# Fitting a nanobody to a DUF2922 protein

The site on this DUF2922 domain-containing protein from Thermoanaerobacteraceae poses a mixed chemical problem. Its strands, helix and loops set hydrophobic side chains beside charged ones, so a binder must bury greasy surface while leaving polar groups with partners or water.

Target sequence: MAVQLQMNFKNKLGSNFRINVDNALETLTDDQVKTAMETIISKNIFDTSGGELVEAVSASLVSTTEKEFAVK

Starting nanobody: QVQLVESGGGLVQPGGSLRLSCAASGSIDDVIVSGWYRQAPGKQRELVAHITALGTTNYADSVKGRFTISRDNAKNTVYLQMNSLKPEDTAVYYCNELYVPRYYRGSPSVSGYFSWGQGTQVTVSS

A model of the two together, with the target as the first chain:
Amino acid sequence: MAVQLQMNFKNKLGSNFRINVDNALETLTDDQVKTAMETIISKNIFDTSGGELVEAVSASLVSTTEKEFAVK
Amino acid sequence: QVQLVESGGGLVQPGGSLRLSCAASGSIDDVIVSGWYRQAPGKQRELVAHITALGTTNYADSVKGRFTISRDNAKNTVYLQMNSLKPEDTAVYYCNELYVPRYYRGSPSVSGYFSWGQGTQVTVSS
């Protein structure tokens, strides 16, 4: 089942920056997520308005379910 | 939009070797982590190996010393060299990669994605 991985970072000026990732596995481990976040910081590929990403703050898997209603 | 296509699977005797390839095509988003997973019948898909964009590798205990992951960034291809194959390595092997957009415009967030290949069968039997 595909879910969204939400990774929150802090930039150099202390503001939050989020990267949302679609099609994540529900079975992602803490180490896999930590490794991805550390890699993103080390690659330094985001130049946010508050500078580079410097800290991993939090991450979560988010899933959404839908219930279709009969409206005809 | 990046499409991943695996190749290199097949039937091999115990102790043999195979090299799996996973070629990426489509847009040029930045890859963060590349990985190989496998799924045997009746089992959950498990991580076999991953390699980060900085070259750091990690392996499942069951394949350490036998499998090697690598990535050729010029060809947008990730490889899994599988040596000393055992019947227990029989599975469908899938590659995946975590992509993020290359350009940023001051938004407080961006959207990335995992892309998955369709899988290639590896069978290790006499």
């Amino acid at each position: 089942m595909a879910v969204q991985l939400q990774m929150n970072f802090k930039n150099k000026l202390g503001s939050n920056f989020r990267i949302n990732v679609d099609n994540a596995l529900e079975t992602l481990t803490d180490d896999q997520v930590k490794t991805a976040m550390e890699t993103i910081i080390s690659k330094n590929i985001f130049d946010t308005s508050g500078g580079e990403l410097v800290e991993a703050v939090s991450a979560s898997l988010v899933s959404t379910t839908e219930k279709e209603f009969a409206v005809k | 939009q990046v499409q991943l296509v695996e190749s290199g699977g097949g039937l091999v005797q115990p102790g043999g070797s195979l090299r799996l390839s996973c070629a990426a095509s489509g847009s040029i988003d930045d890859v963060i982590v590349s990985g190989w997973y496998r799924q045997a019948p009746g089992k959950q898909r498990e991580l076999v190996a991953h390699i980060t964009a900085l070259g750091t590798t990690n392996y499942a205990d069951s394949v350490k010393g036998r499998f090697t992951i690598s990535r050729d960034n010029a060809k947008n291809t990730v490889y899994l060299q599988m040596n000393s194959l055992k019947p227990e390595d029989t599975a469908v092997y899938y590659c995946n990669e975590l992509y993020v957009p290359r350009y940023y415009r001051g938004s407080p967030s961006v959207s990335g994605y995992f892309s998955w290949g369709q899988g290639t069968q590896v069978t290790v039997s006499s």

All structures and binding effects here are computed predictions, not experimental measurements. Numbering is sequential along each chain, not by an antibody scheme. Residues belong to the binder unless marked as the target's. Each trial modifies the working design, the best so far.

## Trial 1

Y104->F, G112->D and F114->Y together sharply reduce predicted binding. Beforehand, in CDR3, Y104 rests on target F46, D47 and T48, G112 hydrogen-bonds to the backbone of target N20 and D22, and F114 covers target V21, N23 and A24. The variant has no reliable placement, so contacts cannot identify a culprit.

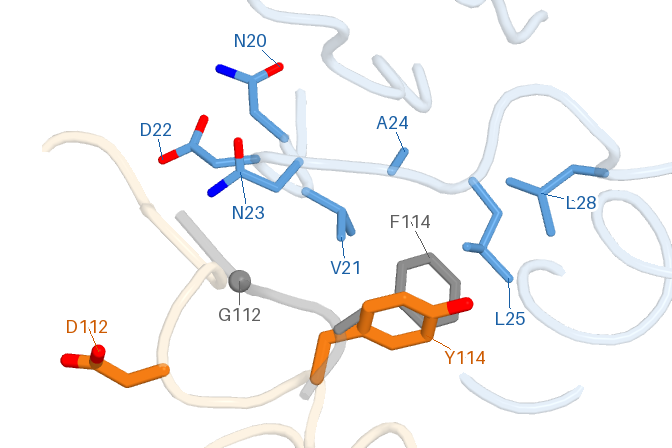
F114->Y and G112->D near target N20 to L25, with old side chains gray, new ones orange and target residues blue. These views use one predicted model apiece and draw its polar contacts as dashes; only those that persist from model to model count as bonds in the text.

## Trial 2

Here I32->L, V100->I and Y113->F greatly lower modelled binding. Originally I32, in CDR1, lies against target T39 and I40, while in CDR3 V100 meets target F46 and Y113 grazes target V21 and D22. These conservative swaps leave the pose uncertain, suggesting that shape matters as well as hydrophobicity.

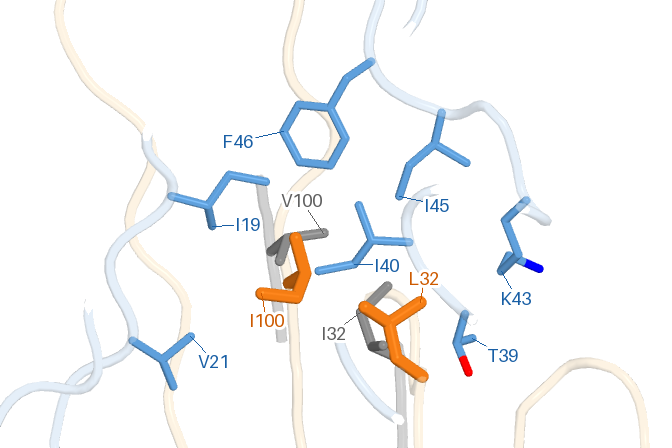
I32->L and V100->I near target T39, I40 and F46.

## Trial 3

With P108->I, S109->Y and S111->L in CDR3, the binder is expected to bind much as before. L111 gains contact with target N20 and Y109 stays against target R18, but position 108 loses its backbone hydrogen bond to that arginine. Gains and losses may cancel.

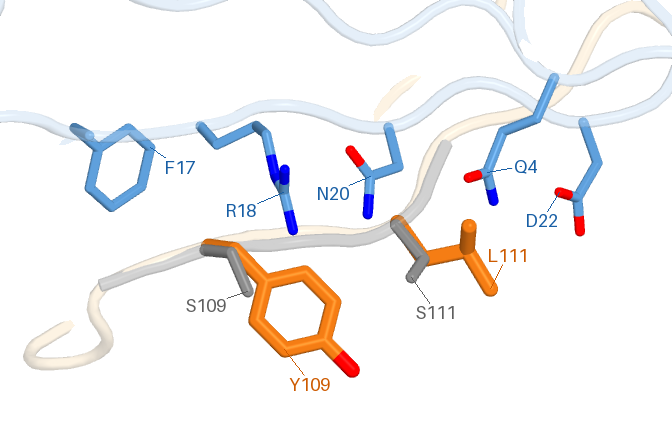
S111->L and S109->Y beside target R18 and N20.

## Trial 4

With D29->S, L54->Y and N58->K, predicted affinity stays about where it was. In CDR2, Y54 hydrogen-bonds to the backbone of target S42 and K43, and K58 forms a salt bridge with target D31. Position 29 remains unengaged. T52 and A53 lose their helix contacts, perhaps offsetting the new bonds.

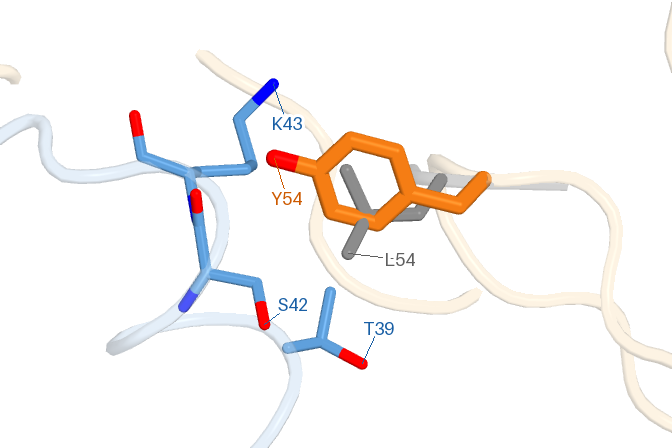
L54->Y beside target T39, S42 and K43.

## Trial 5

Computed affinity for I32->D with F114->H is severely compromised. No dependable pose emerges. Plausibly, aspartate is costly to bury beside target I40, and histidine is too polar for target V21 and A24.

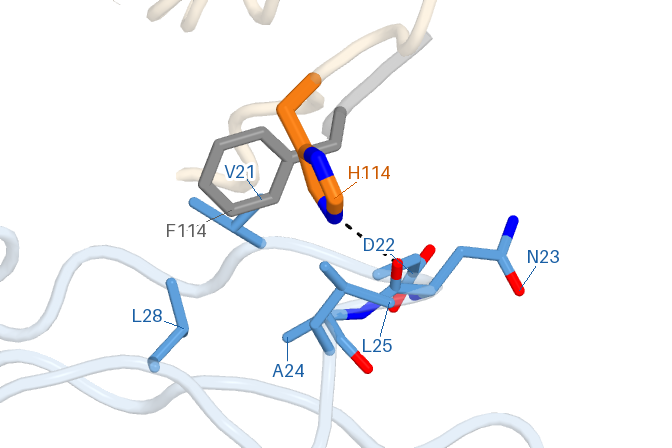
F114->H near target V21, N23 and A24.

## Trial 6

The predicted effect of L54->S with P108->L is to reduce binding. Serine loses leucine's contact with target K43, whereas L108 keeps the backbone bond to target R18. The shortened side chain at 54 seems the likelier cause, although D30 and I32 pick up contacts with target K43.

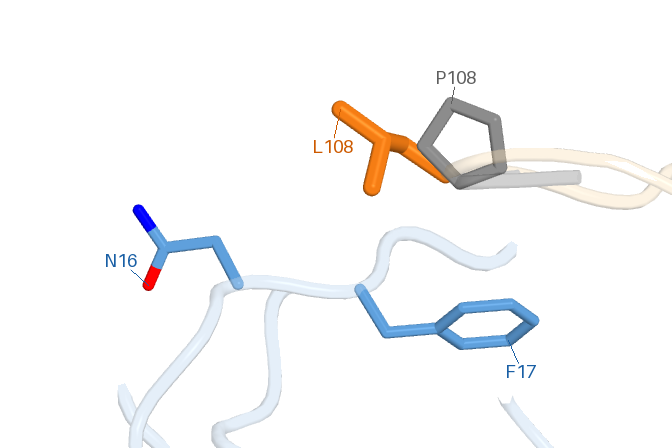
P108->L beside target N16 and F17.

## Trial 7

Here Y104->F and F114->D lower computed binding steeply. The complex is too uncertain to read. Position 104 loses only a hydroxyl, so suspicion falls on replacing the ring over target V21 and A24 with a charge.

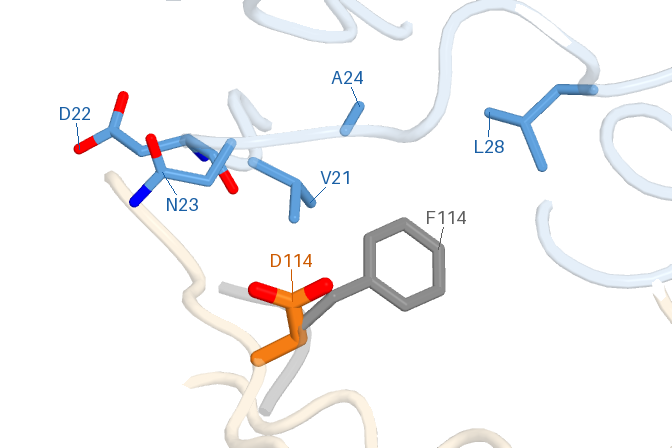
F114->D near target V21, D22 and A24.

## Trial 8

With I32->F and F114->V, the binder is predicted to bind far less avidly. It finds no convincing position, though both swaps stay hydrophobic. Valine may be too short to span the target surface that F114 covers, but its effect is not isolated.

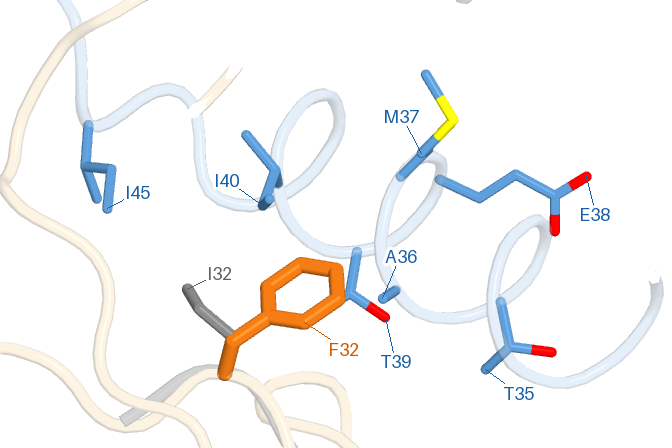
I32->F, overlaid on the earlier design's pose, near target A36, T39 and I40.

## Trial 9

With L54->R and Y113->M, modelled affinity falls. R54 keeps contact with target K43 and adds a hydrogen bond to the backbone of target S42, while M113, like the tyrosine, only brushes the target. These contacts do not explain the drop.

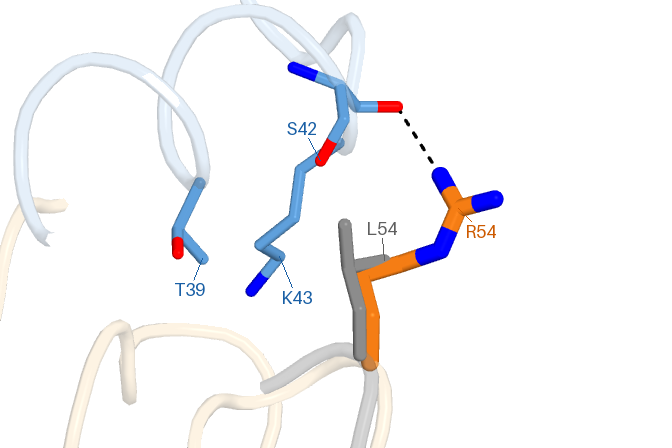
L54->R beside target S42 and K43.

## Trial 10

Predicted affinity for Y104->N with S111->D is essentially unaltered. N104 lets go of target F46, D47 and T48, while D111 gains a hydrogen bond to target N20. Either that bond compensates or the tyrosine contributes little. The starting sequence remains the working design.

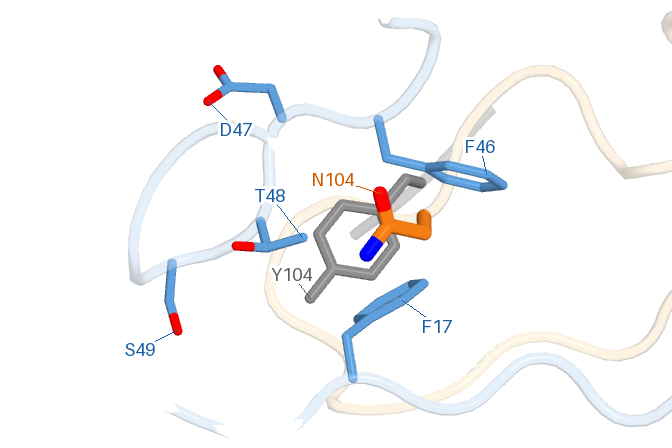
Y104->N near target F46, D47 and T48.

## Trial 11

V100->Y with P108->Y reduces predicted binding drastically. No trustworthy pose remains. Tyrosine may overfill the space valine occupies beside target F46, though the swap at 108, whose backbone bonds to target R18 beforehand, could contribute.

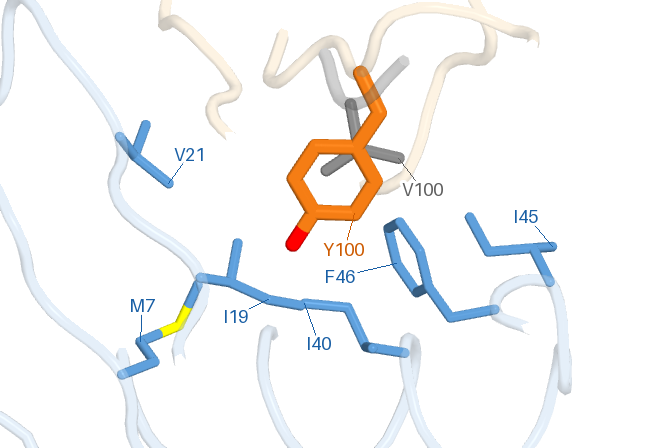
V100->Y among target I19, I45 and F46.

## Trial 12

Here V31->L and Y104->K raise modelled binding. Position 31 in CDR1, previously unengaged, now hydrogen-bonds through its backbone to target K43, and F114 reaches target L28. K104 gives up tyrosine's loop contacts, which again look dispensable. Neither swap can be credited alone, and both enter the working design.

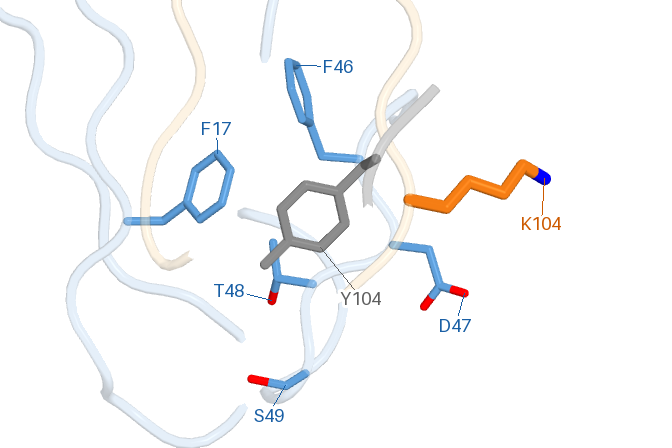
Y104->K near target F46, D47 and T48.

## Trial 13

With I32->Y and S111->N, the binder is expected to hold the target about as before. Y32 leaves target A36 but reaches target K43, I45 and F46, and N111 hydrogen-bonds to target N20. Losses elsewhere may balance this, including R105's salt bridge with target D47 and F114's contact with target L28. Neither swap is kept.

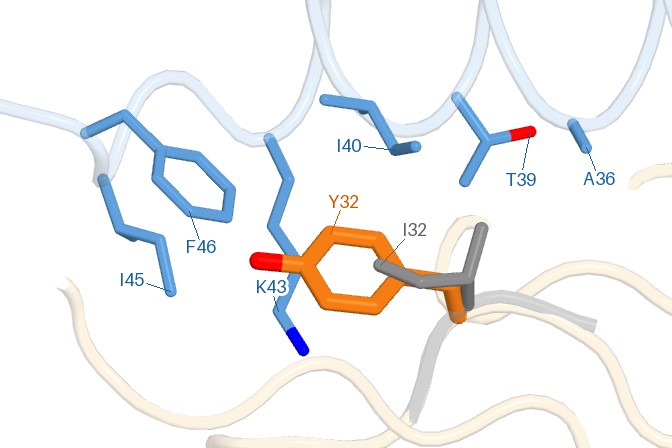
I32->Y among target I40, K43, I45 and F46.

## Trial 14

With L54->F and S111->T, predicted affinity rises. F54 adds target T39 to leucine's contacts with target S42 and K43, plausibly because a flat ring covers more of the helix. T111 settles against target N20, which serine only skims. D30 gains a salt bridge with target K43, while P108 loses its backbone bond to target R18. Both swaps carry forward.

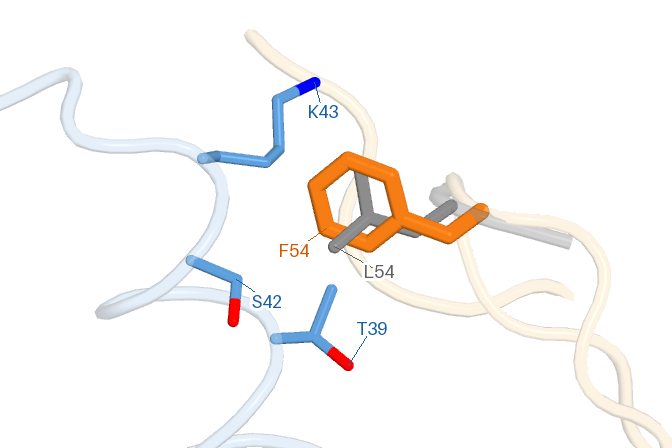
L54->F beside target T39, S42 and K43.

## Trial 15

Computed affinity for H50->R, A53->V and V110->P is improved. In CDR2, where histidine hardly reaches the helix, the longer, positive R50 forms a salt bridge with target D31 and a hydrogen bond to target T35. Position 53 stays marginal.

P110 keeps target F46 but loses valine's contacts with target F17 and I19 and its backbone bonds to target R18 and N20, partly as expected for a residue lacking an amide hydrogen. Meanwhile Y103 pairs with the backbone of target I45 and D47, suggesting that CDR3 shifts its grip toward that loop. Either region could supply the gain, and all three swaps join the working design.

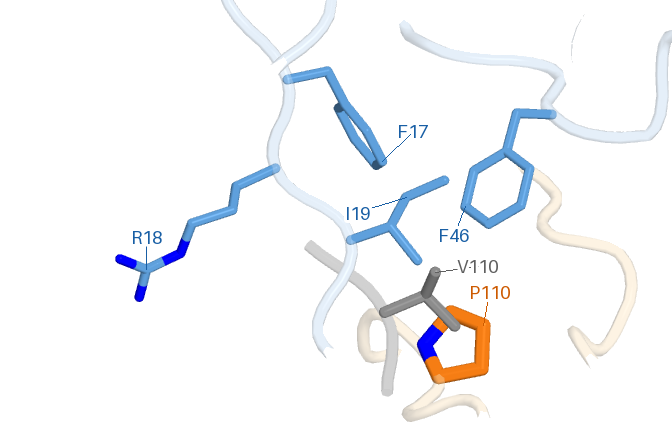
V110->P near target F17, R18, I19 and F46.

## Trial 16

The modelled effect of K104->Y, R105->E and T111->E is to reduce binding. The restored tyrosine only grazes target D47. E105 keeps its backbone bond to that aspartate but loses target T48, and E111 trades contact with target N20 for a place near target D22. Repulsion between carboxylates is a reasonable explanation.

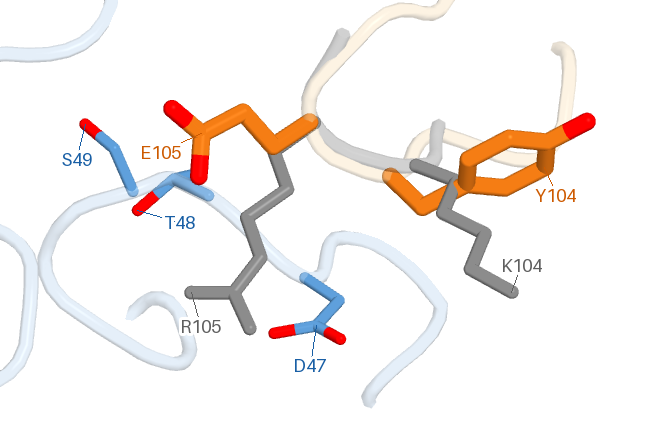
R105->E and K104->Y beside target D47, T48 and S49.

## Trial 17

Here L98->A and F114->L greatly lower predicted binding. A98, in CDR3, no longer reaches target V21. L114 retains target V21 and A24 but loses target N23, L28 and the backbone bond to target D22. Shrinking both side chains probably leaves this patch underfilled.

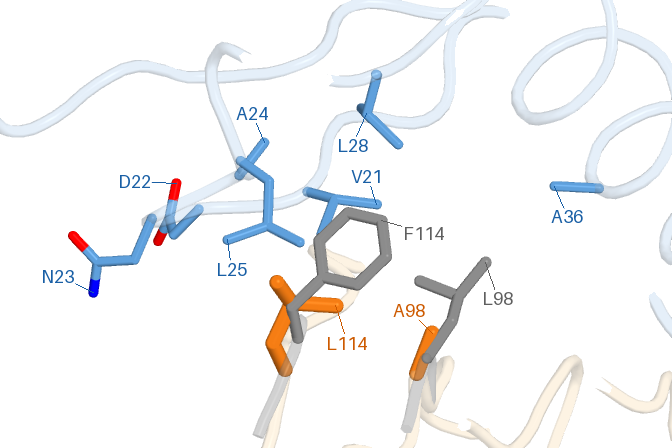
F114->L and L98->A around target V21, A24 and L28.

## Trial 18

With R105->S, T111->Y and G112->V, the binder is expected to bind much less avidly. Its placement becomes unreliable. Valine may crowd the spot where glycine pairs with target N20 and D22, although extra bulk at 111 or removing arginine from target T48 and S49 could also matter.

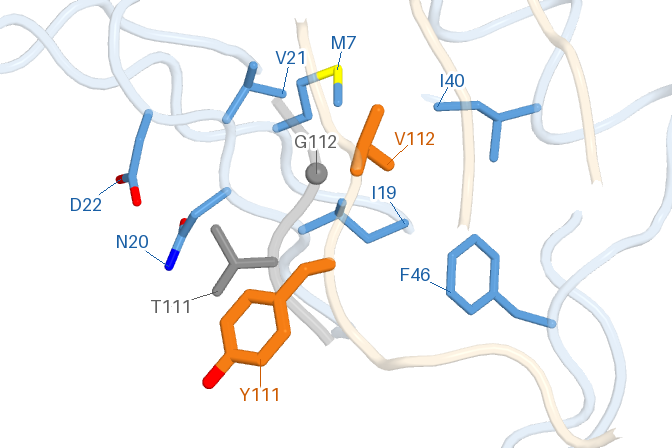
G112->V and T111->Y near target N20, V21 and D22.

## What this target wants

The best design comes from trial 15 and is predicted to bind far better than the start. It carries V31->L, H50->R, A53->V, L54->F, Y104->K, V110->P and S111->T.

Final sequence: QVQLVESGGGLVQPGGSLRLSCAASGSIDDLIVSGWYRQAPGKQRELVARITVFGTTNYADSVKGRFTISRDNAKNTVYLQMNSLKPEDTAVYYCNELYVPRYKRGSPSPTGYFSWGQGTQVTVSS

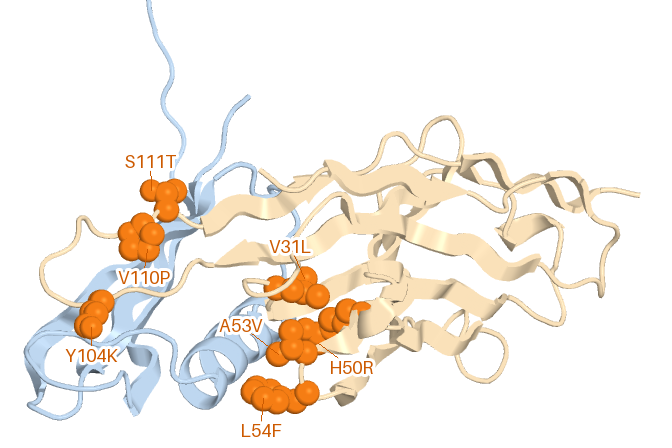
The final complex, with the target pale blue, the binder pale orange and side chains that differ from the start as orange spheres.

In CDR3, the predictions favor closely fitted hydrophobic residues: L98 and F114 over target V21, and a compact V100 against target I45 and F46. Backbone pairing accompanies them, from G112 and F114 along target N20 to D22, and from Y103 and R105 along target I45 to D47. Every variant altering 98, 100, 112 or 114 fares far worse, though none tests a swap alone.

Along the target helix, they favor I32, with tyrosine tolerated, a nonpolar ring at 54, and a long positive side chain at 50 facing target D31. Framework residues Y37, L47 and W116 cover target L25 and Q32. Position 104 needs no ring, and a modest threonine suits 111.

They argue against replacing F114, enlarging V100 or G112, and placing glutamates near target D22 and D47. Added hydrogen bonds alone do not guarantee better predicted binding, so each new contact must be weighed against what is lost elsewhere.